Side-chain substitutions in an antibody Fv modelled against cytochrome-b5 reductase

The target was cytochrome-b5 reductase from Pentapetalae, possibly a single domain of it: NVPNTPCVFLGCLDPEKFKDFKLVKRTQLSHNVAKFKFALPTPTSVLGLPIGQHISCRGKDSLNEDVVKPYTPTTLDSDVGYFELVIKMYPQGRMSQHFQVMCEGDYLAVKGPK

The starting Fv, numbered sequentially along each chain, was: VH: QVQLVQSGAEVKKPGSSVKVSCKASGGTSSSFMISWVRQAPGQGLEWMGWINSYNGKPNYAQKFQGRVIITADESSNTAYMELNSLKSEDTAVYYCAKRSYISSDDDSGSPVYVFGIWGQGTMVTVSS VL: DIVLTQTPLSLPVSLGDQASISCRSSQSLLNSKASNNLHWYLQKPGQSPKLLIYKVSNRASGVPDRFSGSGSGTDFTLKISRVEAEDLGVYFCSQGPLLTPSTFGAGTKLELK

Predicted structure:
């Protein structure tokens, strides 16, 4: 589910509302670290995240309640068509719980830059 | 299109073990999050546990803790459920089911997960 | 440890009848965003269960509009406005799957009188 809003400010992010991005690849790096690759709307799209800034990600915790946490992608706007997060998942972390169960084909709600 | 294909029916004696396989094929996803659900004759559905194939970590329903072993082989896209110390009341059809994502259109923007894809079921009969 | 209690357990009908099935949860399924994580499955004779309604009231793909779901919190209802032969089988309510174990109601068998 991708918002109809065009990519503002030369990027796909909106600082005022969450947009959904599809998880296209999850690669387990260790028992508690994984790389999550998300597609942008087109293969030439850029995320629109200035160096030194972060995105806010929204997920669900184990009580079915929303949680929002900041993350910084490991990719840059020169990496067109996708962005990646490398995440260490902590057992007590509410957003970590969400990432732990994400499968390819799921969507992540993302807002930014901030 | 993802399909889940389970191993064939088994007849077992009390006290023995059974291992049922569930192979995911088709589509773009593999057996990443597989649940096992059983149904005794004339009874309802009973969730047994699930496995996260990305890290190999199972979670078990309390009733089955200590008797069930759920594993996954990501290279073959196959999940397994082993039930030990079988009793006659373990006679049931055993299903594997894959969690499916449904995009939420409501204001919450929250993910919705369902059991969208089910295997054909494996009848396990425990008799003396 | 969420328990789902379905009533009735058996629902004999004639074709063309309206049918109503209740599911009651031991704990509220309503989150702070007014969303309920409650789903309905239909298991036709000899088949695996199949998703019918998700998140209380949303019909799965291919499900006819004679099926409707309603409710919130602890009380949920599945209705069939005009029962057809293909609707016969066992209906299950379910909470999850999400991050925690799923549970199912005991089922309601919809059968001909």
């Amino acid at each position: 589910n991708v918002p109809n809003t065009p990519c503002v400010f030369l990027g796909c992010l909106d600082p005022e509302k969450f947009k959904d991005f599809k998880l296209v690849k999850r690669t387990q790096l260790s028992h508690n670290v994984a790389k999550f690759k998300f597609a942008l709307p087109t293969p030439t799209s850029v995320l629109g995240l200035p160096i030194g800034q972060h995105i806010s990600c929204r997920g669900k915790d184990s009580l079915n309640e929303d949680v929002v946490k900041p993350y910084t992608p490991t990719t840059l706007d020169s990496d067109v068509g996708y962005f990646e997060l490398v995440i260490k998942m902590y057992p007590q972390g509410r957003m970590s719980q969400h990432f732990q169960v994400m499968c390819e084909g799921d969507y992540l709600a993302v807002k930014g830059p901030k | 299109q993802v399909q889940l294909v389970q191993s064939g029916a088994e007849v077992k004696k009390p006290g023995s073990s059974v291992k049922v396989s569930c192979k995911a094929s088709g589509g773009t996803s593999s057996s990443f999050m597989i649940s096992w659900v059983r149904q005794a004759p004339g009874q309802g559905l009973e969730w047994m546990g699930w496995i996260n194939s990305y890290n190999g970590k199972p979670n078990y329903a309390q009733k089955f803790q200590g008797r069930v072993i759920i594993t996954a082989d990501e290279s073959s896209n196959t999940a397994y459920m082993e039930l030990n110390s079988l009793k006659s009341e373990d006679t049931a059809v055993y299903y594997c089911a894959k969690r499916s994502y449904i995009s939420s259109d409501d204001d919450s923007g929250s993910p919705v997960y369902v059991f969208g894809i089910w295997g054909q079921g494996t009848m396990v009969t425990v008799s003396s | 440890d969420i328990v789902l209690t379905q009533t009735p357990l058996s629902l004999p009908v004639s074709l063309g009848d309206q049918a109503s099935i209740s599911c009651r949860s031991s704990q509220s399924l309503l989150n702070s965003k007014a969303s309920n994580n409650l789903h309905w499955y239909l298991q036709k004779p000899g088949q695996s269960p199949k998703l019918l309604i998700y998140k209380v009231s949303n019909r799965a793909s291919g499900v006819p509009d004679r099926f409707s779901g309603s409710g919130s919190g602890t009380d949920f209802t599945l209705k069939i406005s005009r029962v057809e032969a293909e609707d016969l089988g066992v209906y299950f309510c379910s909470q999850g799957p999400l991050l925690t174990p799923s549970t199912f109601g005991a089922g309601t068998k919809l059968e001909l009188k």

All structures and binding outcomes were computed, and none was measured.

In the first trial, heavy-chain Tyr54Phe/Ser108Pro with light-chain Lys33Asn had a neutral influence on predicted binding. In CDR-H2, Tyr54 had packed against the target's Arg26 and Cys103 and hydrogen-bonded to its Glu104 backbone, whereas phenylalanine, lacking the hydroxyl, lay against Arg26 and Gln28. Pro108 in CDR-H3 kept a backbone bond to target Arg58, and Asn33 in CDR-L1 added a hydrogen bond to target Asp66. Gains and losses may have cancelled, and the starting design was retained.

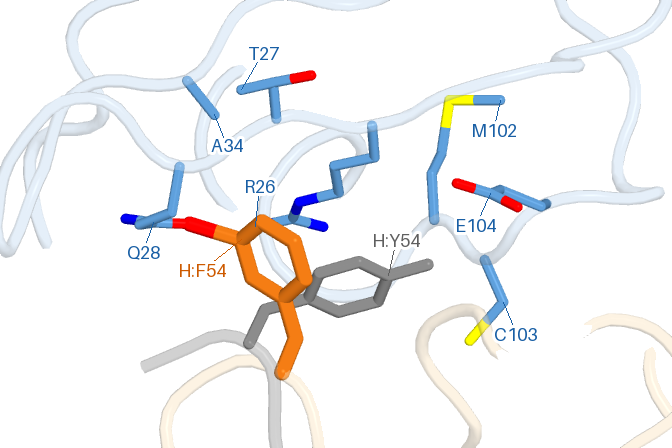
Heavy-chain Tyr54Phe near target Arg26, Gln28 and Glu104, with the old side chain gray, the new one orange and target residues blue. Here and below, any dashes link polar atoms that lie close in one sampled model; the text counts only contacts that most of the models share.

Judged against the starting design, the heavy-chain Tyr54His/Arg99Ser/Tyr113Ala variant had a looser predicted hold. It could not be placed reliably on the target. In CDR-H3, Arg99 had formed a salt bridge with target Asp106 and contacted Val101, while Tyr113 had also hydrogen-bonded to Asp106. The shorter replacements probably could not reach these partners.

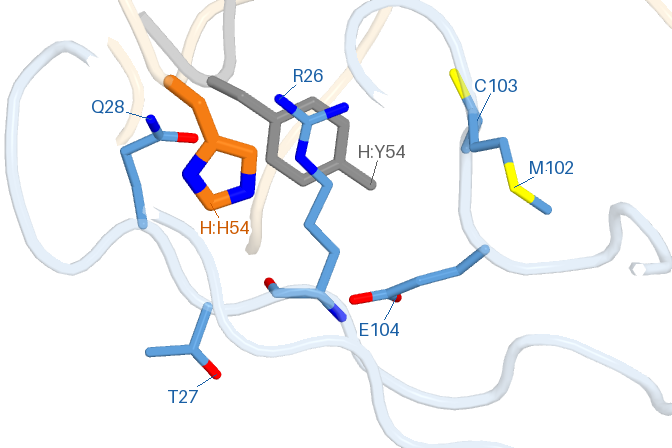
Heavy-chain Tyr54His, laid onto the earlier design's pose, near target Arg26, Cys103 and Glu104.

Heavy-chain Tyr101Arg/Ser104Tyr with light-chain Leu98Ile made the predicted interaction much weaker. Tyr101 in CDR-H3 had rested against target Asp106 and Tyr107, Leu98 in CDR-L3 had met target Asn64, and Ser104 had no steady partner. With no dependable model of the complex, the loss could not be assigned to one substitution.

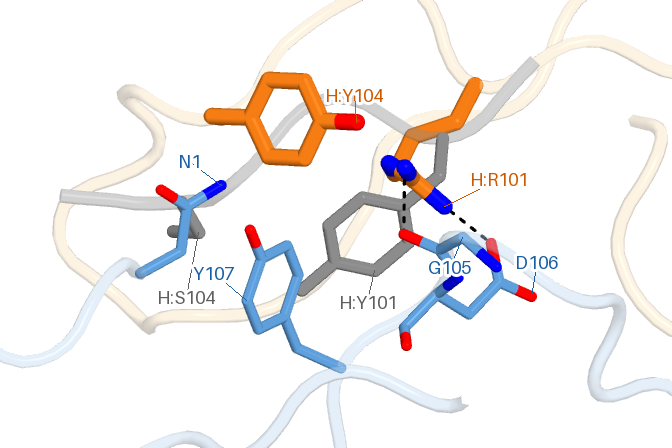
Heavy-chain Tyr101Arg/Ser104Tyr near target Asp106 and Tyr107.

Heavy-chain Tyr54Lys alone disfavored predicted binding and left the orientation of the Fv uncertain. Lysine removed the ring that had covered target Arg26 and Cys103, along with the hydroxyl. Its positive charge may also have been unwelcome beside that arginine.

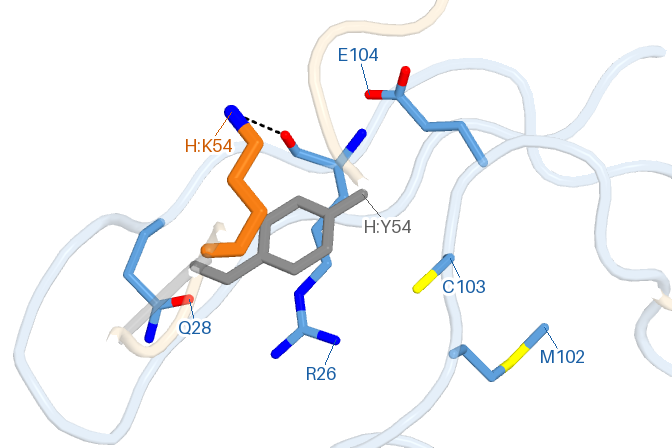
Heavy-chain Tyr54Lys near target Arg26, Cys103 and Glu104.

With heavy-chain Tyr101Trp/Ser110Asn and light-chain Leu98Asn, the predicted hold was far looser, and no trustworthy arrangement emerged. Ser110 in CDR-H3 had hydrogen-bonded to target Lys60 and Asp66. Larger residues at heavy-chain 101 and 110 may have crowded the interface, and a polar amide at light-chain 98 may have packed less well than leucine.

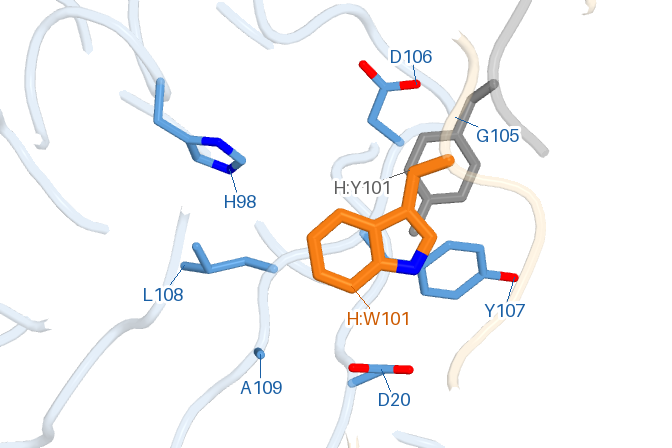
Heavy-chain Tyr101Trp near target Asp106 and Tyr107.

Relative to the starting design, heavy-chain Asn55Gln/Gly109Phe with light-chain Asn37Arg weakened the predicted interaction. The original residues had only grazed target Gln100, Arg58 and Asn64, respectively. Each replacement was larger, and losing glycine could have restricted CDR-H3, but the complex was too uncertain to confirm either cause.

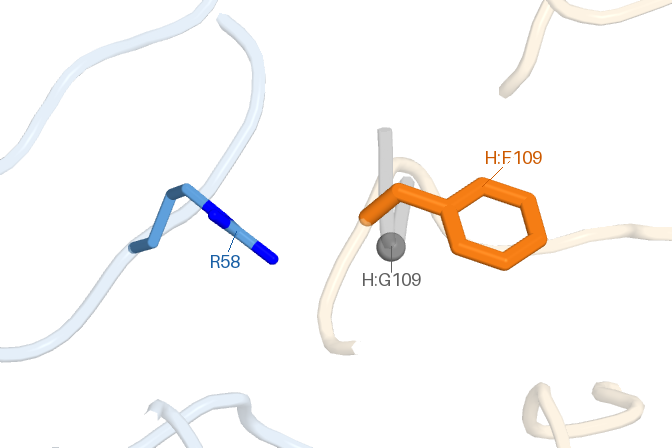
Heavy-chain Gly109Phe near target Arg58.

Heavy-chain Ser108Lys with light-chain Ser32Arg/Leu98Ser was predicted to disfavor binding, and its position on the target was unresolved. Ser32 in CDR-L1 had bonded to target Glu65 through both backbone and side chain, a close fit that a long arginine might not reproduce despite its complementary charge. Lys108 also introduced a positive charge where serine had met target Arg58.

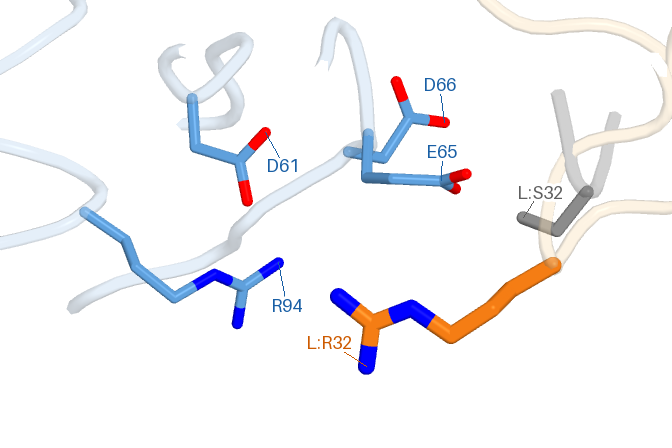
Light-chain Ser32Arg near target Glu65 and Asp66.

Heavy-chain Ser104Asp gave a firmer predicted hold and became the best design so far. Neither residue at this CDR-H3 position touched the target consistently, so direct contacts did not explain the gain. An effect on loop shape or longer-range electrostatics was possible.

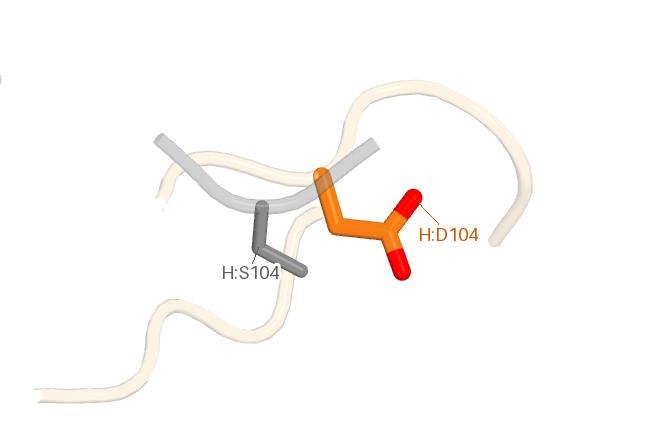
Heavy-chain Ser104Asp, with no target residue close enough to be drawn.

Relative to this new design, light-chain Leu29Tyr/Ser32Tyr/Lys33His made the predicted interaction much weaker. Neither tyrosine found a steady partner, the bonds from position 32 to target Glu65 disappeared, and histidine only brushed target Asp66, with which Lys33 had now formed a salt bridge. Light-chain Asn31, Asn37 and Leu98 also lost target Asn64. The three rings appeared to dislodge CDR-L1 from a polar strand better matched by small hydrogen-bonding groups.

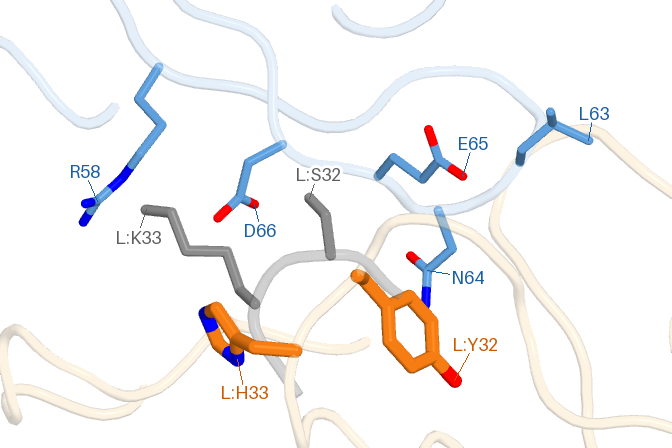
Light-chain Ser32Tyr/Lys33His near target Asn64, Glu65 and Asp66.

Heavy-chain Ser108Tyr/Tyr113Gly with light-chain Ser32Gln strongly disfavored predicted binding, leaving no credible docking geometry. Glycine could supply neither the packing nor the hydrogen bond that Tyr113 had offered target Asp106. The other substitutions enlarged serines that had bonded to target Arg58 and Glu65, so several contacts may have failed together.

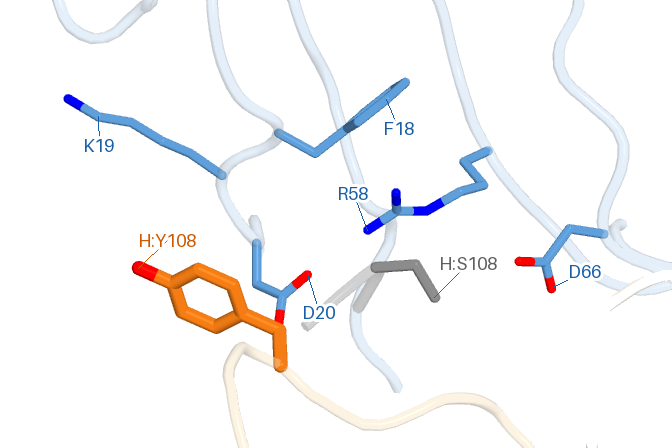
Heavy-chain Ser108Tyr, laid onto the earlier design's pose, near target Asp20, Arg58 and Asp66.

Judged against the best design so far, heavy-chain Tyr54Phe alone loosened the predicted hold. The ring stayed on target Arg26 but lost Cys103 and the Glu104 backbone bond. Heavy-chain Ser30 and Ser31 picked up Glu104, and Tyr101 bonded to target Asp20, but heavy-chain Trp50 and Arg99 lost their packing on target Val101, and Asn52 its bond to target Gln100. The hydroxyl thus seemed to help seat the surrounding loops, a role that accompanying substitutions may have masked in the first trial.

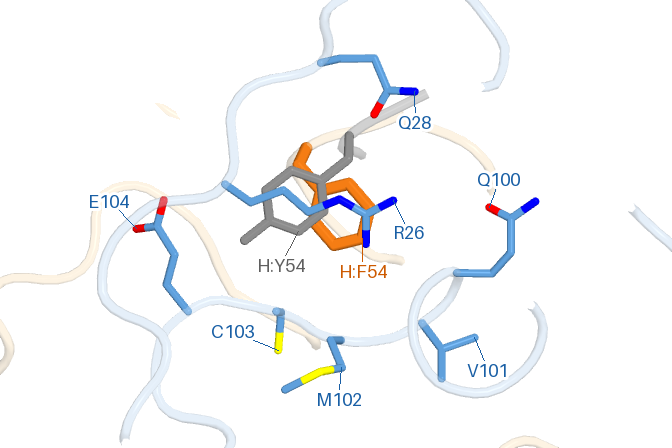
Heavy-chain Tyr54Phe near target Arg26, Cys103 and Glu104.

Heavy-chain Met33Gln/Tyr101Gln with light-chain Leu98Ile made the predicted interaction neither stronger nor weaker and was not kept. In CDR-H1, Gln33 retained methionine's contact with target Cys103 but not Val101. Gln101 still packed on target Asp106 and bonded to the Tyr107 backbone, suggesting that a ring was dispensable there. Ile98 still met target Asn64, while heavy-chain Tyr113 lost target Asp106.

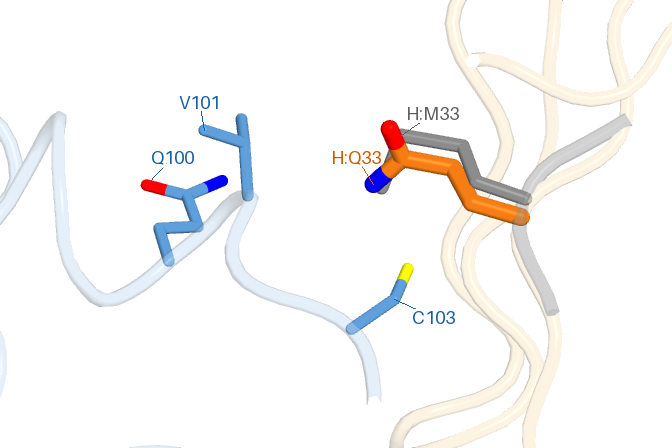
Heavy-chain Met33Gln near target Val101 and Cys103.

Heavy-chain Ser31Thr/Tyr54Phe with light-chain Asn31Leu heavily disfavored predicted binding, and the complex could not be modelled with confidence. Heavy-chain Ser31 had no regular partner, but the other substitutions removed groups that had bonded to the target backbone at Glu104 and Asn64. Losing a polar anchor from each chain was a plausible cause.

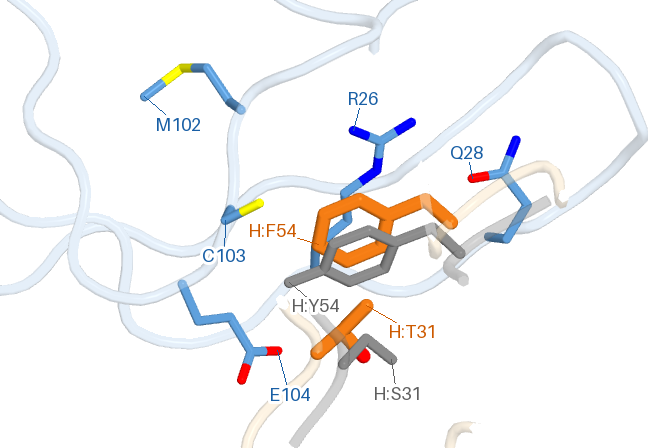
Heavy-chain Ser31Thr/Tyr54Phe near target Arg26, Cys103 and Glu104.

The heavy-chain Ser31Thr/Ser103Arg/Pro111His variant had a firmer predicted hold and became the best design so far. In CDR-H3, Ser103 had hydrogen-bonded to target Asp20, whereas arginine formed a salt bridge with it and packed against both Asp20 and Tyr107. His111 packed on target Lys60, which proline had only skimmed, and heavy-chain Asn55 gained target Gln28. Thr31 made no steady contact. Charge pairing and fuller packing offered a likely explanation, although no substitution was isolated.

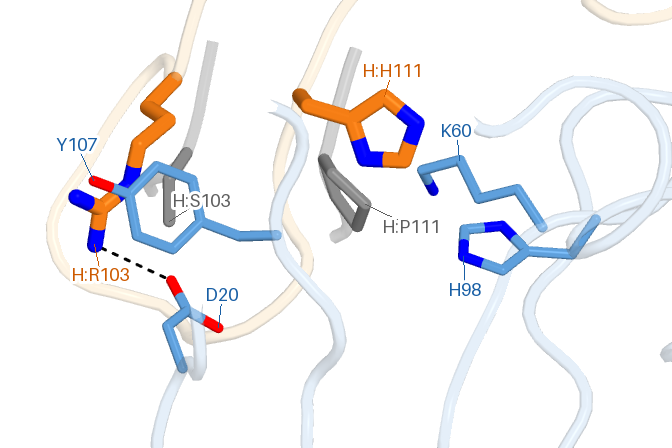
Heavy-chain Ser103Arg/Pro111His near target Asp20, Lys60 and Tyr107.

Heavy-chain Met33Gln/Tyr101Gln with light-chain Lys33Asn strengthened the predicted interaction further and was carried forward. Gln33 now preserved packing on target Val101 and Cys103 while bonding to the Gln100 backbone, and Gln101 kept tyrosine's contacts with target Asp106 and Tyr107. Asn33 traded the salt bridge to target Asp66 for a hydrogen bond, removing a positive charge near target Arg58. Heavy-chain His111 gained a bond to target Asp20 and Tyr113 packed on target Val101, although Arg99 lost its bond to the Val101 backbone. All three substitutions had appeared in neutral trials, so their benefit probably depended on the combination or on the changes already adopted.

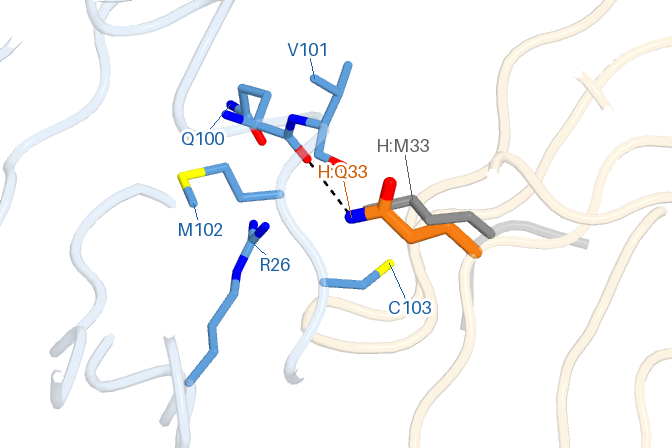
Heavy-chain Met33Gln near target Gln100, Val101 and Cys103.

Heavy-chain Gln33Ile/Tyr54Asp/Arg99Ser disfavored predicted binding. Isoleucine kept the packing on target Val101 and Cys103 but could not bond to Gln100, and Ser99 no longer reached Val101. Asp54 formed a salt bridge with target Arg26 while giving up Cys103 and Glu104. That ion pair and new bonds from heavy-chain Ser30 to target Glu104 apparently did not compensate.

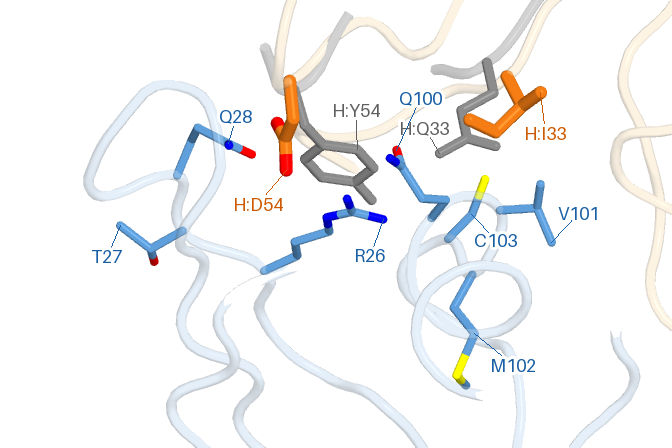
Heavy-chain Gln33Ile/Tyr54Asp near target Arg26, Gln100, Val101 and Cys103.

Judged against the best design so far, heavy-chain Ser29Thr/Tyr54Phe/Tyr113Leu had a looser predicted hold. Thr29 lost serine's hydrogen bond to target Glu104, and Phe54 retained only target Arg26. Leu113 scarcely reached target Val101 and lost tyrosine's packing and bond to Asp106. Heavy-chain Gln33 gained a bond to the target's Val101 backbone, which seemed insufficient to offset these losses.

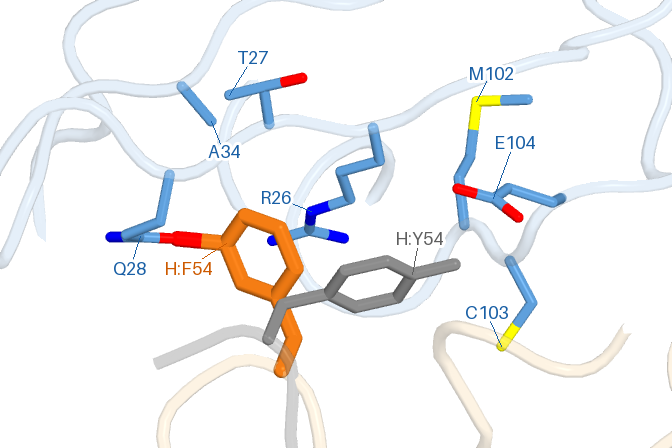
Heavy-chain Tyr54Phe near target Arg26, Cys103 and Glu104.

The best design overall carried heavy-chain Ser31Thr/Met33Gln/Tyr101Gln/Ser103Arg/Ser104Asp/Pro111His and light-chain Lys33Asn. Its interface was modelled with confidence, and it was predicted to bind far better than the starting design. Its sequence was: VH: QVQLVQSGAEVKKPGSSVKVSCKASGGTSSTFQISWVRQAPGQGLEWMGWINSYNGKPNYAQKFQGRVIITADESSNTAYMELNSLKSEDTAVYYCAKRSQIRDDDDSGSHVYVFGIWGQGTMVTVSS VL: DIVLTQTPLSLPVSLGDQASISCRSSQSLLNSNASNNLHWYLQKPGQSPKLLIYKVSNRASGVPDRFSGSGSGTDFTLKISRVEAEDLGVYFCSQGPLLTPSTFGAGTKLELK

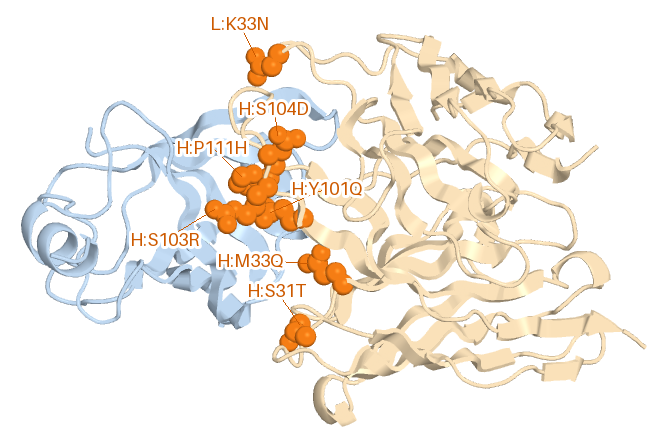
The final complex, with the target pale blue, the binder pale orange and side chains differing from the start as orange spheres.

Taken together, the predictions favored side chains that combined packing with hydrogen bonding along the target's Gln100 to Tyr107 stretch. The clearest case was tyrosine at heavy-chain 54, covering target Arg26 and Cys103 and bonding to the Glu104 backbone. Evidence from combined substitutions also supported heavy-chain Tyr113 against target Asp106, the long Arg99 against Val101, and glutamines at heavy-chain 33 and 101 bonding to the target backbone. Heavy-chain Arg103 and His111 suited target Asp20 and Tyr107, and Asp104 helped without a steady contact. The target's Asn64 to Asp66 strand was best matched by small polar residues at light-chain 31 to 33, with leucine or isoleucine at light-chain 98. The predictions argued against replacing heavy-chain Tyr54 and, less directly, against shortening heavy-chain Arg99 or Tyr113, putting bulky groups into CDR-L1, or placing positive charge beside target Arg26 or Arg58.